# Replacing residues in a minibinder for NAD-dependent protein deacetylase 1

Target sequence: MRLIASDLRSGVERLGDMIAEAKTIVPFTGAGISTECGIPDFRSPGGIWTRNRPIPFDGFVASQEARDESWRRRFAMEETFAAARPGRGHRALASLYRAGKVPAVITQNIDNLHQASGFAHEHVIELHGNTTYARCVGCGQTYQLDWVKRRFDQDGAPNCTVCDEPVKTATISFGQMMPEEEMQRATALSRACDLFIAIGSSLVVWPAAGFPMMAKRAGARLVIINREPTEQDDIADLVIRHDIGETLGPFVGN

Starting binder: MDLRNYKAIVDRNGRITLWVYDPDERRIKEYRFSFDELLERYGLEDFPSPEELRRALAKEIRR

Co-folded model of the target and the binder:
Amino acid sequence: MRLIASDLRSGVERLGDMIAEAKTIVPFTGAGISTECGIPDFRSPGGIWTRNRPIPFDGFVASQEARDESWRRRFAMEETFAAARPGRGHRALASLYRAGKVPAVITQNIDNLHQASGFAHEHVIELHGNTTYARCVGCGQTYQLDWVKRRFDQDGAPNCTVCDEPVKTATISFGQMMPEEEMQRATALSRACDLFIAIGSSLVVWPAAGFPMMAKRAGARLVIINREPTEQDDIADLVIRHDIGETLGPFVGN
Amino acid sequence: MDLRNYKAIVDRNGRITLWVYDPDERRIKEYRFSFDELLERYGLEDFPSPEELRRALAKEIRR
């Protein structure tokens, strides 16, 4: 039975009851959890391709010019990512994680803020990868972005020091392999939880948008917390259409 | 063409827009379908799993 909270206070009280009753809570997060942290929502309706067409993986690998442009775009955002700190939503989920209620978080985000809030890296399921570090496309060797920046300023986008293949942000590009392990882990978590909480996502971007119903069909209660209506509000047991930080702030731990 | 990496958006009007990298043409291709017709054609429930949708989309772009 669907309940749209009539106000913030009643929504927070109902959410608190559901959290207390749950044994295993799986949060699913999108860009909205990070907007109070200064990370803009890059997924504008109709706008994905209007300013900067994505650089596909094969193009990145084949062209120094494409690699340089990809890194230039990333470094243009460095101040934004470097300044960002976990918000109230991230801290609330970390509190539930420390309490043993949340085994892992599933995220569409690439900003590393769940890790910064205290989640172990292996308990953050990054469906779209991570933009705060880099990886060799050939051998998987990881690099810090400041190392990449120093090389970039001297000679453009660098190659791996181990295998001489290009170094790319650890995000998932078009034409690059889907993160199969992460998708399998997200599937298992969705099917095994008794409370699934979708936070800050319009739930229209696939494949990630399929997880809330998967959890619901497996018997979980579904909560959607998003400032705007989502395409999946009708299947939720509770919908809270309020500021995410205000909604989750009461659960920031002890 | 296998959909090993894709992005799709389903809008409020029930249209699905699919972006797929085509390695033969070396570009990102855009496809548009009716979401409801896609679900009906491939016998899917209203909110398919990520894998069910991937398989249906893979079949649809080959039509």
């Amino acid at each position: 039975m669907r309940l749209i909270a009539s106000d913030l206070r009643s929504g927070v009280e109902r959410l608190g009851d559901m959290i207390a009753e749950a044994k295993t809570i799986v949060p699913f997060t999108g860009a909205g959890i990070s907007t109070e942290c200064g990370i803009p929502d890059f997924r504008s309706p109709g706008g994905i391709w209007t300013r900067n067409r994505p650089i596909p993986f094969d193009g990145f690998v084949a062209s120094q010019e494409a690699r340089d442009e990809s890194w230039r775009r990333r470094f243009a955002m460095e101040e934004t990512f470097a300044a960002a700190r976990p918000g109230r939503g991230h801290r609330a989920l970390a509190s539930l994680y420390r309490a043993g209620k949340v085994p892992a978080v599933i995220t569409q985000n690439i900003d590393n803020l769940h890790q910064a809030s205290g989640f172990a890296h292996e308990h953050v399921i990054e469906l779209h990868g991570n933009t705060t570090y880099a990886r060799c496309v050939g051998c998987g060797q990881t690099y810090q972005l400041d190392w990449v920046k120093r090389r970039f300023d001297q000679d453009g986008a660098p190659n791996c020091t181990v295998c001489d293949e290009p170094v790319k942000t650890a995000t998932i590009s078009f034409g690059q392999m889907m993160p199969e392990e992460e998708m399998q882990r997200a599937t298992a978590l969705s099917r095994a939880c008794d409370l699934f909480i979708a936070i800050g996502s319009s739930l229209v971007v696939w494949p990630a948008a399929g997880f809330p119903m998967m959890a619901k069909r497996a018997g979980a209660r579904l909560v959607i917390i998003n400032r705007e209506p989502t395409e999946q509000d009708d299947i939720a047991d509770l919908v809270i259409r309020h500021d995410i930080g205000e909604t989750l702030g009461p659960f920031v731990g002890n | 063409m296998d959909l090993r990496n894709y992005k799709a958006i389903v809008d409020r009007n029930g249209r699905i827009t699919l972006w797929v990298y085509d390695p033969d043409e070396r570009r990102i291709k855009e496809y548009r379908f009716s979401f409801d017709e896609l679900l009906e054609r491939y016998g899917l429930e209203d909110f398919p799993s990520p894998e069910e949708l991937r398989r249906a989309l893979a079949k649809e772009i080959r039509r």

All structures and changes in binding described here are predictions, not measurements.

## Round 1: W19A and I28W

The W19A/I28W variant is predicted to bind worse than the reference, the best design so far and here the starting binder. Binder Trp19 lies against target Trp49 and Phe174, whereas alanine reaches only Trp49. At binder position 28, tryptophan keeps target Pro54 and Phe174 but trades Trp49 for Arg53. Thinner packing around Phe174 may be the cost, though the replacements cannot be judged separately.

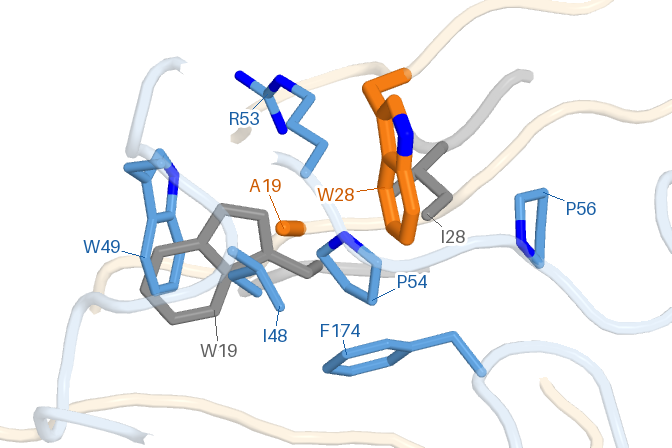
W19A and I28W near target Trp49, Arg53 and Phe174, with old side chains gray, new ones orange and target residues blue. Dashes in these pictures mark polar contacts in a single prediction; the text follows the consensus of the predictions, so the two can differ.

## Round 2: A8I and I28V

With A8I and I28V, predicted recognition of the target is far poorer. Binder Ile8 keeps alanine's backbone hydrogen bond to target Trp206 and adds packing there. However, the binder shifts, Val28 moves to target Phe57, Asp58 and Gly175, and binder Tyr6 leaves target Met178 and Trp206. Either replacement could be responsible.

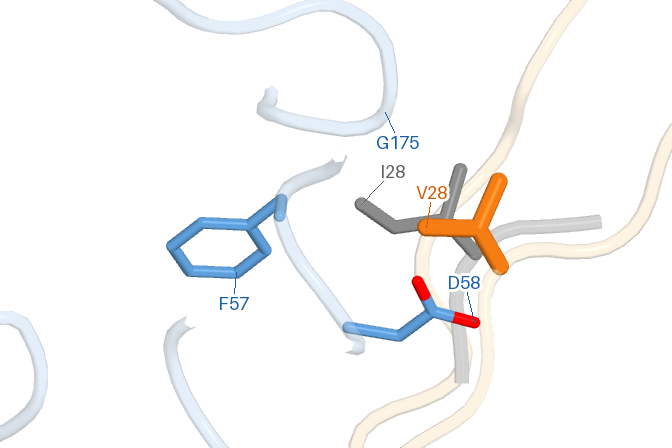
I28V near target Phe57, Asp58 and Gly175, with the old binder laid onto the new pose.

## Round 3: N5V and L53Y

N5V with L53Y seems to diminish predicted affinity sharply. In the reference, binder Asn5 only grazes the target around Ile172 and Met178, while binder Leu53 rests on target Trp206. The variant cannot be placed reliably, so its contacts offer no explanation.

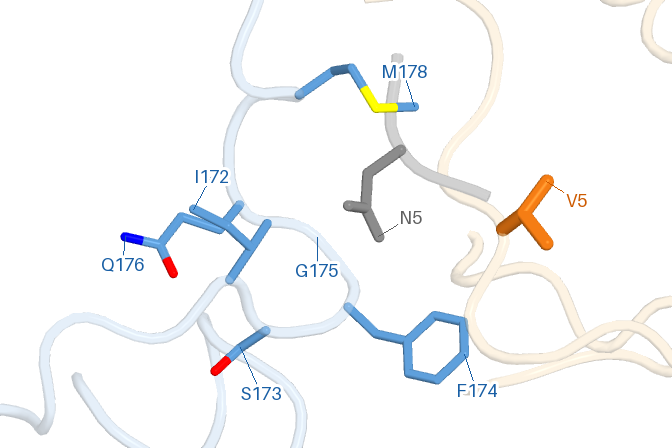
N5V near target Ile172, Ser173, Gln176 and Met178, with the variant laid onto the earlier pose.

## Round 4: V10I

The V10I variant is expected to bind worse. Both side chains at this binder strand position touch target Trp206, and the backbone hydrogen bond to target Val204 persists. Binder Tyr6 loses target Met178 and binder Pro48 loses Trp206, so the extra methylene may unsettle packing elsewhere.

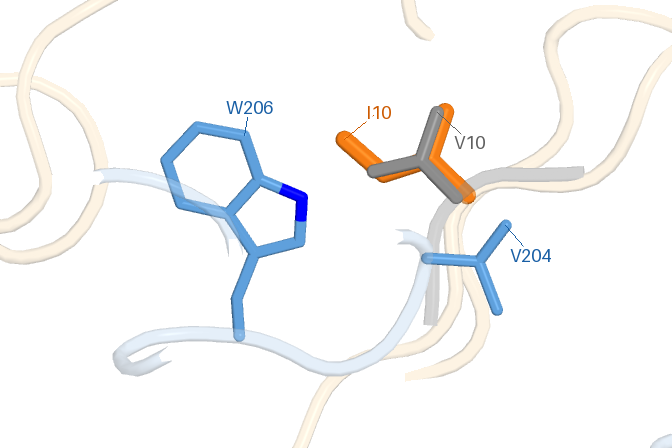
V10I beside target Val204 and Trp206.

## Round 5: L53V

In the L53V variant, modelled recognition is poorer than in the reference. Valine still reaches target Trp206 from the binder's second helix, but the pose shifts. Binder Lys7 gains target His128 and Ile172, while binder Arg4 and Tyr6 lose Met178. The shorter side chain may support the helix less well against Trp206.

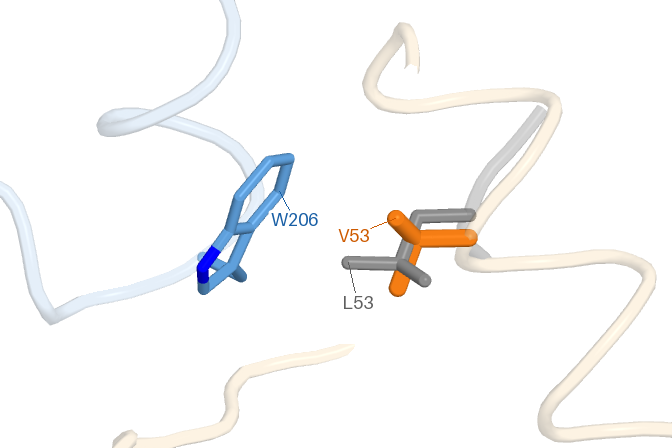
L53V beside target Trp206.

## Round 6: F47H

F47H seems to enhance predicted affinity, and this variant becomes the reference. In a binder loop, histidine preserves phenylalanine's packing on target Met213, Gln232 and Ile235, and its backbone still bonds to target Arg217. It also hydrogen-bonds to target Asp234, which a phenyl ring cannot do.

The pose shifts too, bringing binder Lys7 to target His128 and Ile172. Those same contacts appear in round 5 without a net benefit, so the bond to Asp234 is the likelier explanation.

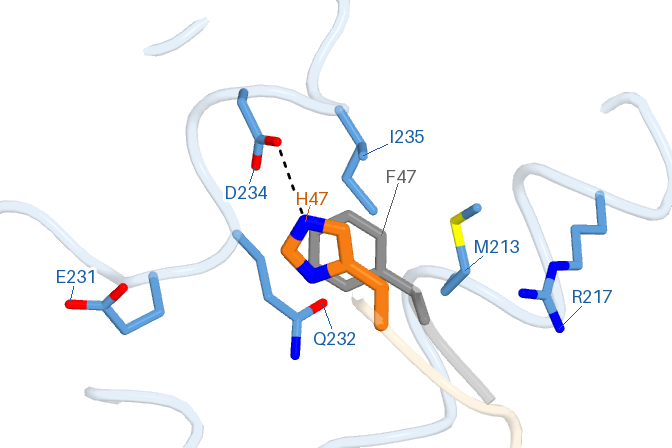
F47H among target Met213, Arg217, Gln232, Asp234 and Ile235.

## Round 7: K7R and D46N

The K7R/D46N variant is predicted to bind better, and both replacements are carried forward. Binder Arg7 retains lysine's packing on target His128 and Phe174 and its hydrogen bond to the Ile172 backbone, but gives up Met178 and Val205. Binder Asn46, like the aspartate before it, only brushes target Arg217. The contacts do not explain the gain, and neither replacement can claim it alone.

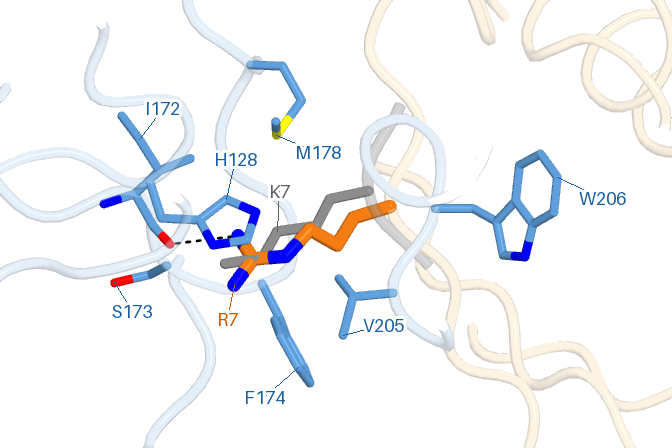
K7R near target His128, Ile172, Phe174, Met178 and Val205.

## Round 8: V10I

With V10I on the updated reference, computed recognition is poorer. Binder Val10 no longer packs on target Trp206 in this reference, and isoleucine restores that contact while keeping the backbone bond to target Val204. An added contact evidently need not improve a design.

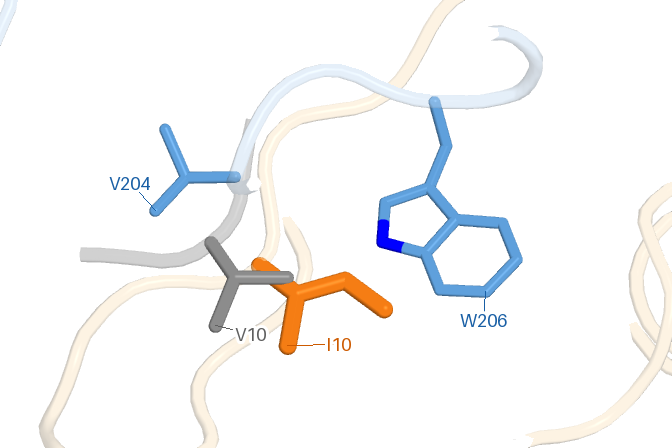
V10I next to target Val204 and Trp206.

## Round 9: V10F and Y21Q

V10F with Y21Q seems to diminish predicted affinity. Binder Phe10 keeps the backbone bond and adds packing on target Val204 and Glu231. Binder position 21 barely reaches target Gly175 with either side chain, and binder Ile28 loses target Phe57. Extra bulk at position 10 may fit poorly, but Y21Q could also contribute.

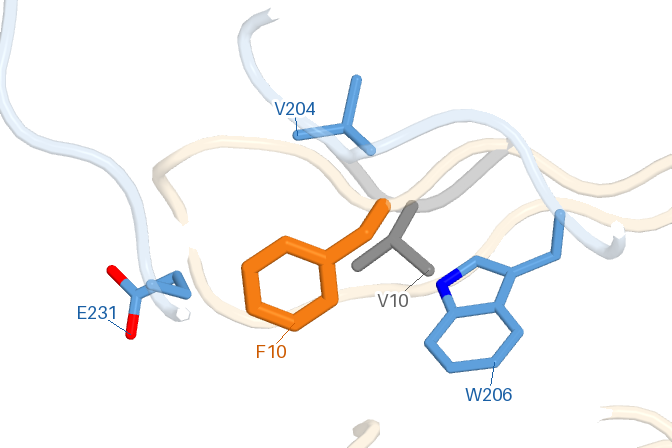
V10F near target Val204, Trp206 and Glu231.

## Round 10: R27E

The R27E variant is expected to bind far worse. Arg27, on the binder's third strand, lies just within reach of target Asp58, while glutamate makes no lasting contact. Reversing the charge plausibly turns attraction into repulsion, which can act without close packing. Neighboring binder Ile28 also loses target Phe57.

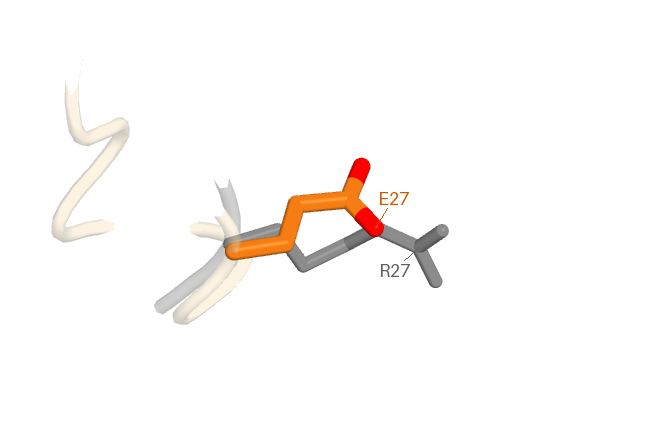
R27E, with the old binder laid onto the new pose and no target residue close enough to draw.

## Round 11: P50I

In the P50I variant, predicted recognition is improved, making it the new reference. In the binder's second helix, isoleucine keeps proline's contacts with target Pro207 and Gly210 and exchanges Met214 for Phe211. A branched hydrocarbon may fill this nonpolar patch better. The gain comes even though binder Glu52 loses its salt bridge to target Arg217.

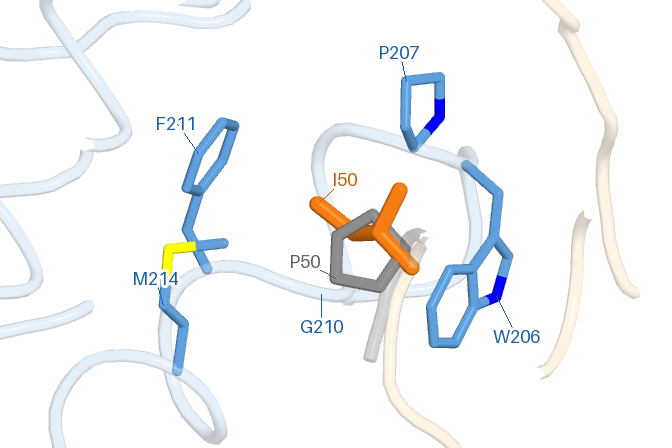
P50I among target Pro207, Gly210, Phe211 and Met214.

## Round 12: V10I

V10I now seems to leave predicted affinity intact, and the reference is unchanged. Binder Ile10 again keeps the bond to target Val204 and touches Trp206, and this time binder Ile50 also reaches Trp206. That may offset the cost seen earlier, suggesting that a replacement's effect depends on its surroundings.

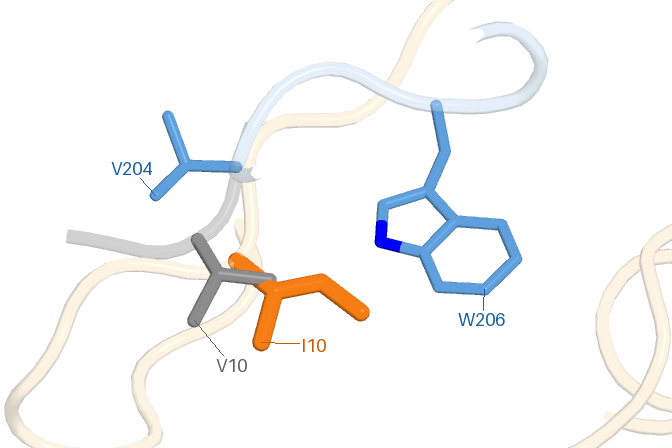
V10I alongside target Val204 and Trp206.

## Round 13: R27E

The R27E variant is predicted to bind worse than the present reference. Binder position 27 again loses its marginal contact with target Asp58, while binder Tyr21 gains target Gly175. The penalty is smaller than in round 10, but fits the same charge argument.

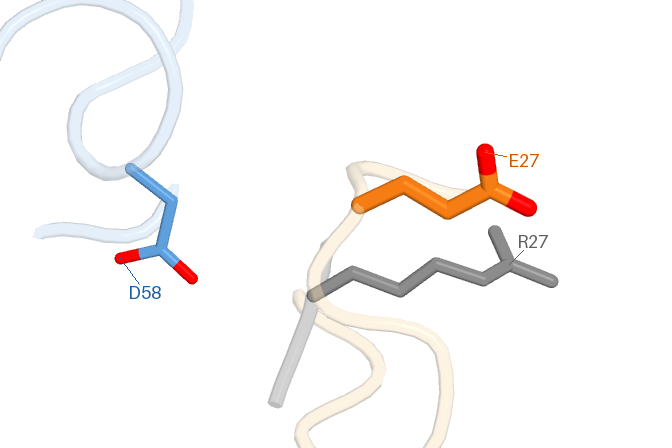
R27E near target Asp58.

## Round 14: E52L

With E52L, modelled recognition is far poorer. Binder Glu52 only skims target Arg217, and leucine has no steady partner on the target. Losing the attraction between opposite charges may matter, although so faint a contact does not fully explain so large a drop.

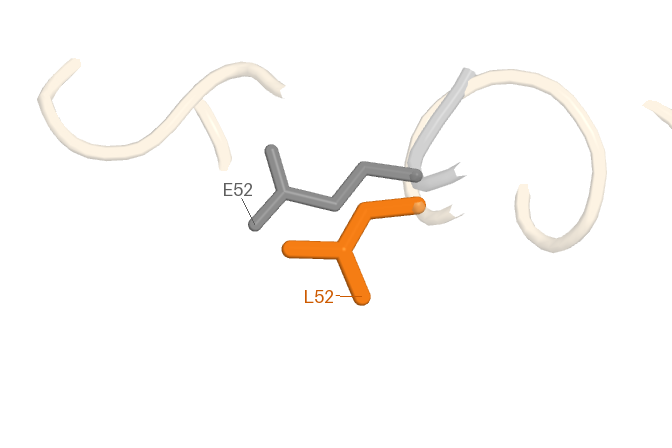
E52L, with the old binder laid onto the new pose and no target residue near enough to draw.

## Round 15: R32E and L53F

R32E with L53F seems to leave predicted affinity intact, and neither is kept. Binder position 32 has no steady target contact before or after. Binder Phe53 rests on target Trp206 as leucine does, while binder Asn5 loses target Met178. A large nonpolar side chain appears acceptable at position 53, at least in this pairing.

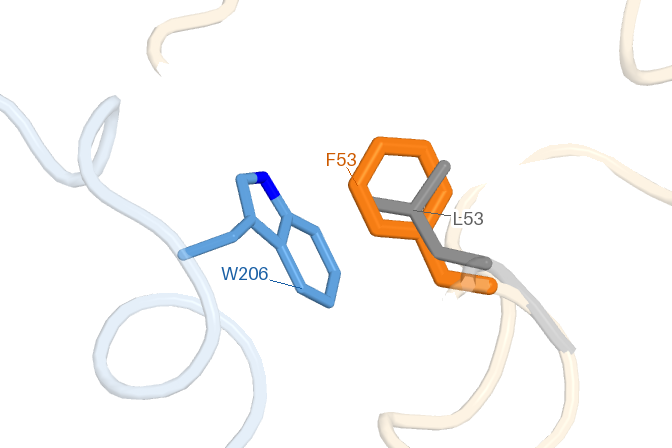
L53F beside target Trp206.

## Round 16: V10I and R27E

The V10I/R27E variant is expected to bind worse. Binder Ile10 adds its usual contact with target Trp206, Glu27 is out of touch with target Asp58, and binder Arg7 loses its bond to target Ile172. Since V10I alone is neutral on this reference and R27E alone is harmful, the charge reversal is the likelier cause.

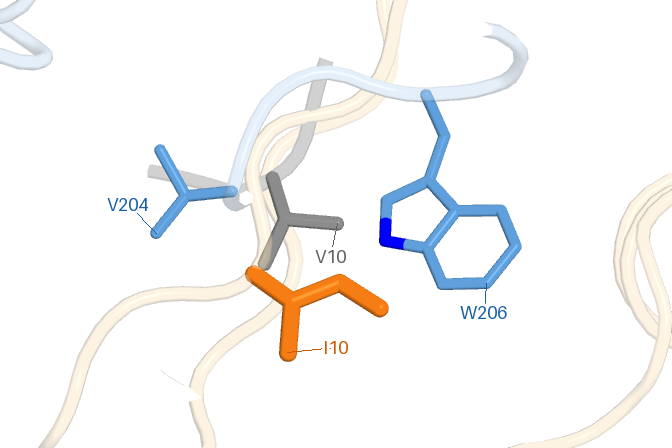
V10I by target Val204 and Trp206.

## What this target wants from a binder

The best design is the reference from round 11. It carries K7R, D46N, F47H and P50I, and is predicted, with a confidently modelled interface, to bind far better than the starting binder.

Final binder: MDLRNYRAIVDRNGRITLWVYDPDERRIKEYRFSFDELLERYGLENHPSIEELRRALAKEIRR

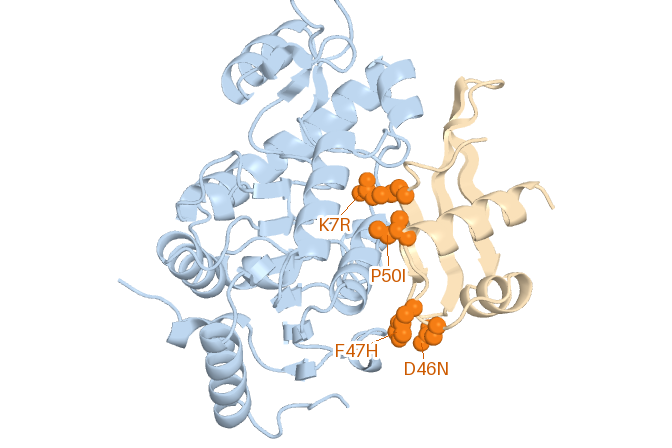
The final complex, with the target pale blue, the binder pale orange and side chains that differ from the start as orange spheres.

The predictions favor a binder strand whose backbone bonds to target Trp206 and Val204 through Ala8 and Val10. Larger side chains at binder position 10 bring no gain. Around this strand, binder Tyr6 and Leu53 cover target Trp206, while binder Arg7, Ile9 and Trp19 meet target Phe174. Binder Ile28 sits by target Pro56 and Asp58, and binder Glu30 pairs with target Arg53.

The clearest predicted gains come from a polar ring at binder position 47, able to pack and to bond with target Asp234, and a branched nonpolar residue at position 50, facing target Pro207, Gly210 and Phe211. Arg7 and Asn46 are supported only as a pair.

The predictions disfavor shortening binder Leu53 to valine, placing an acid at binder position 27 near target Asp58, and swapping binder Glu52 for leucine near target Arg217. Charged residues at the rim appear worth preserving even when they hardly touch the target.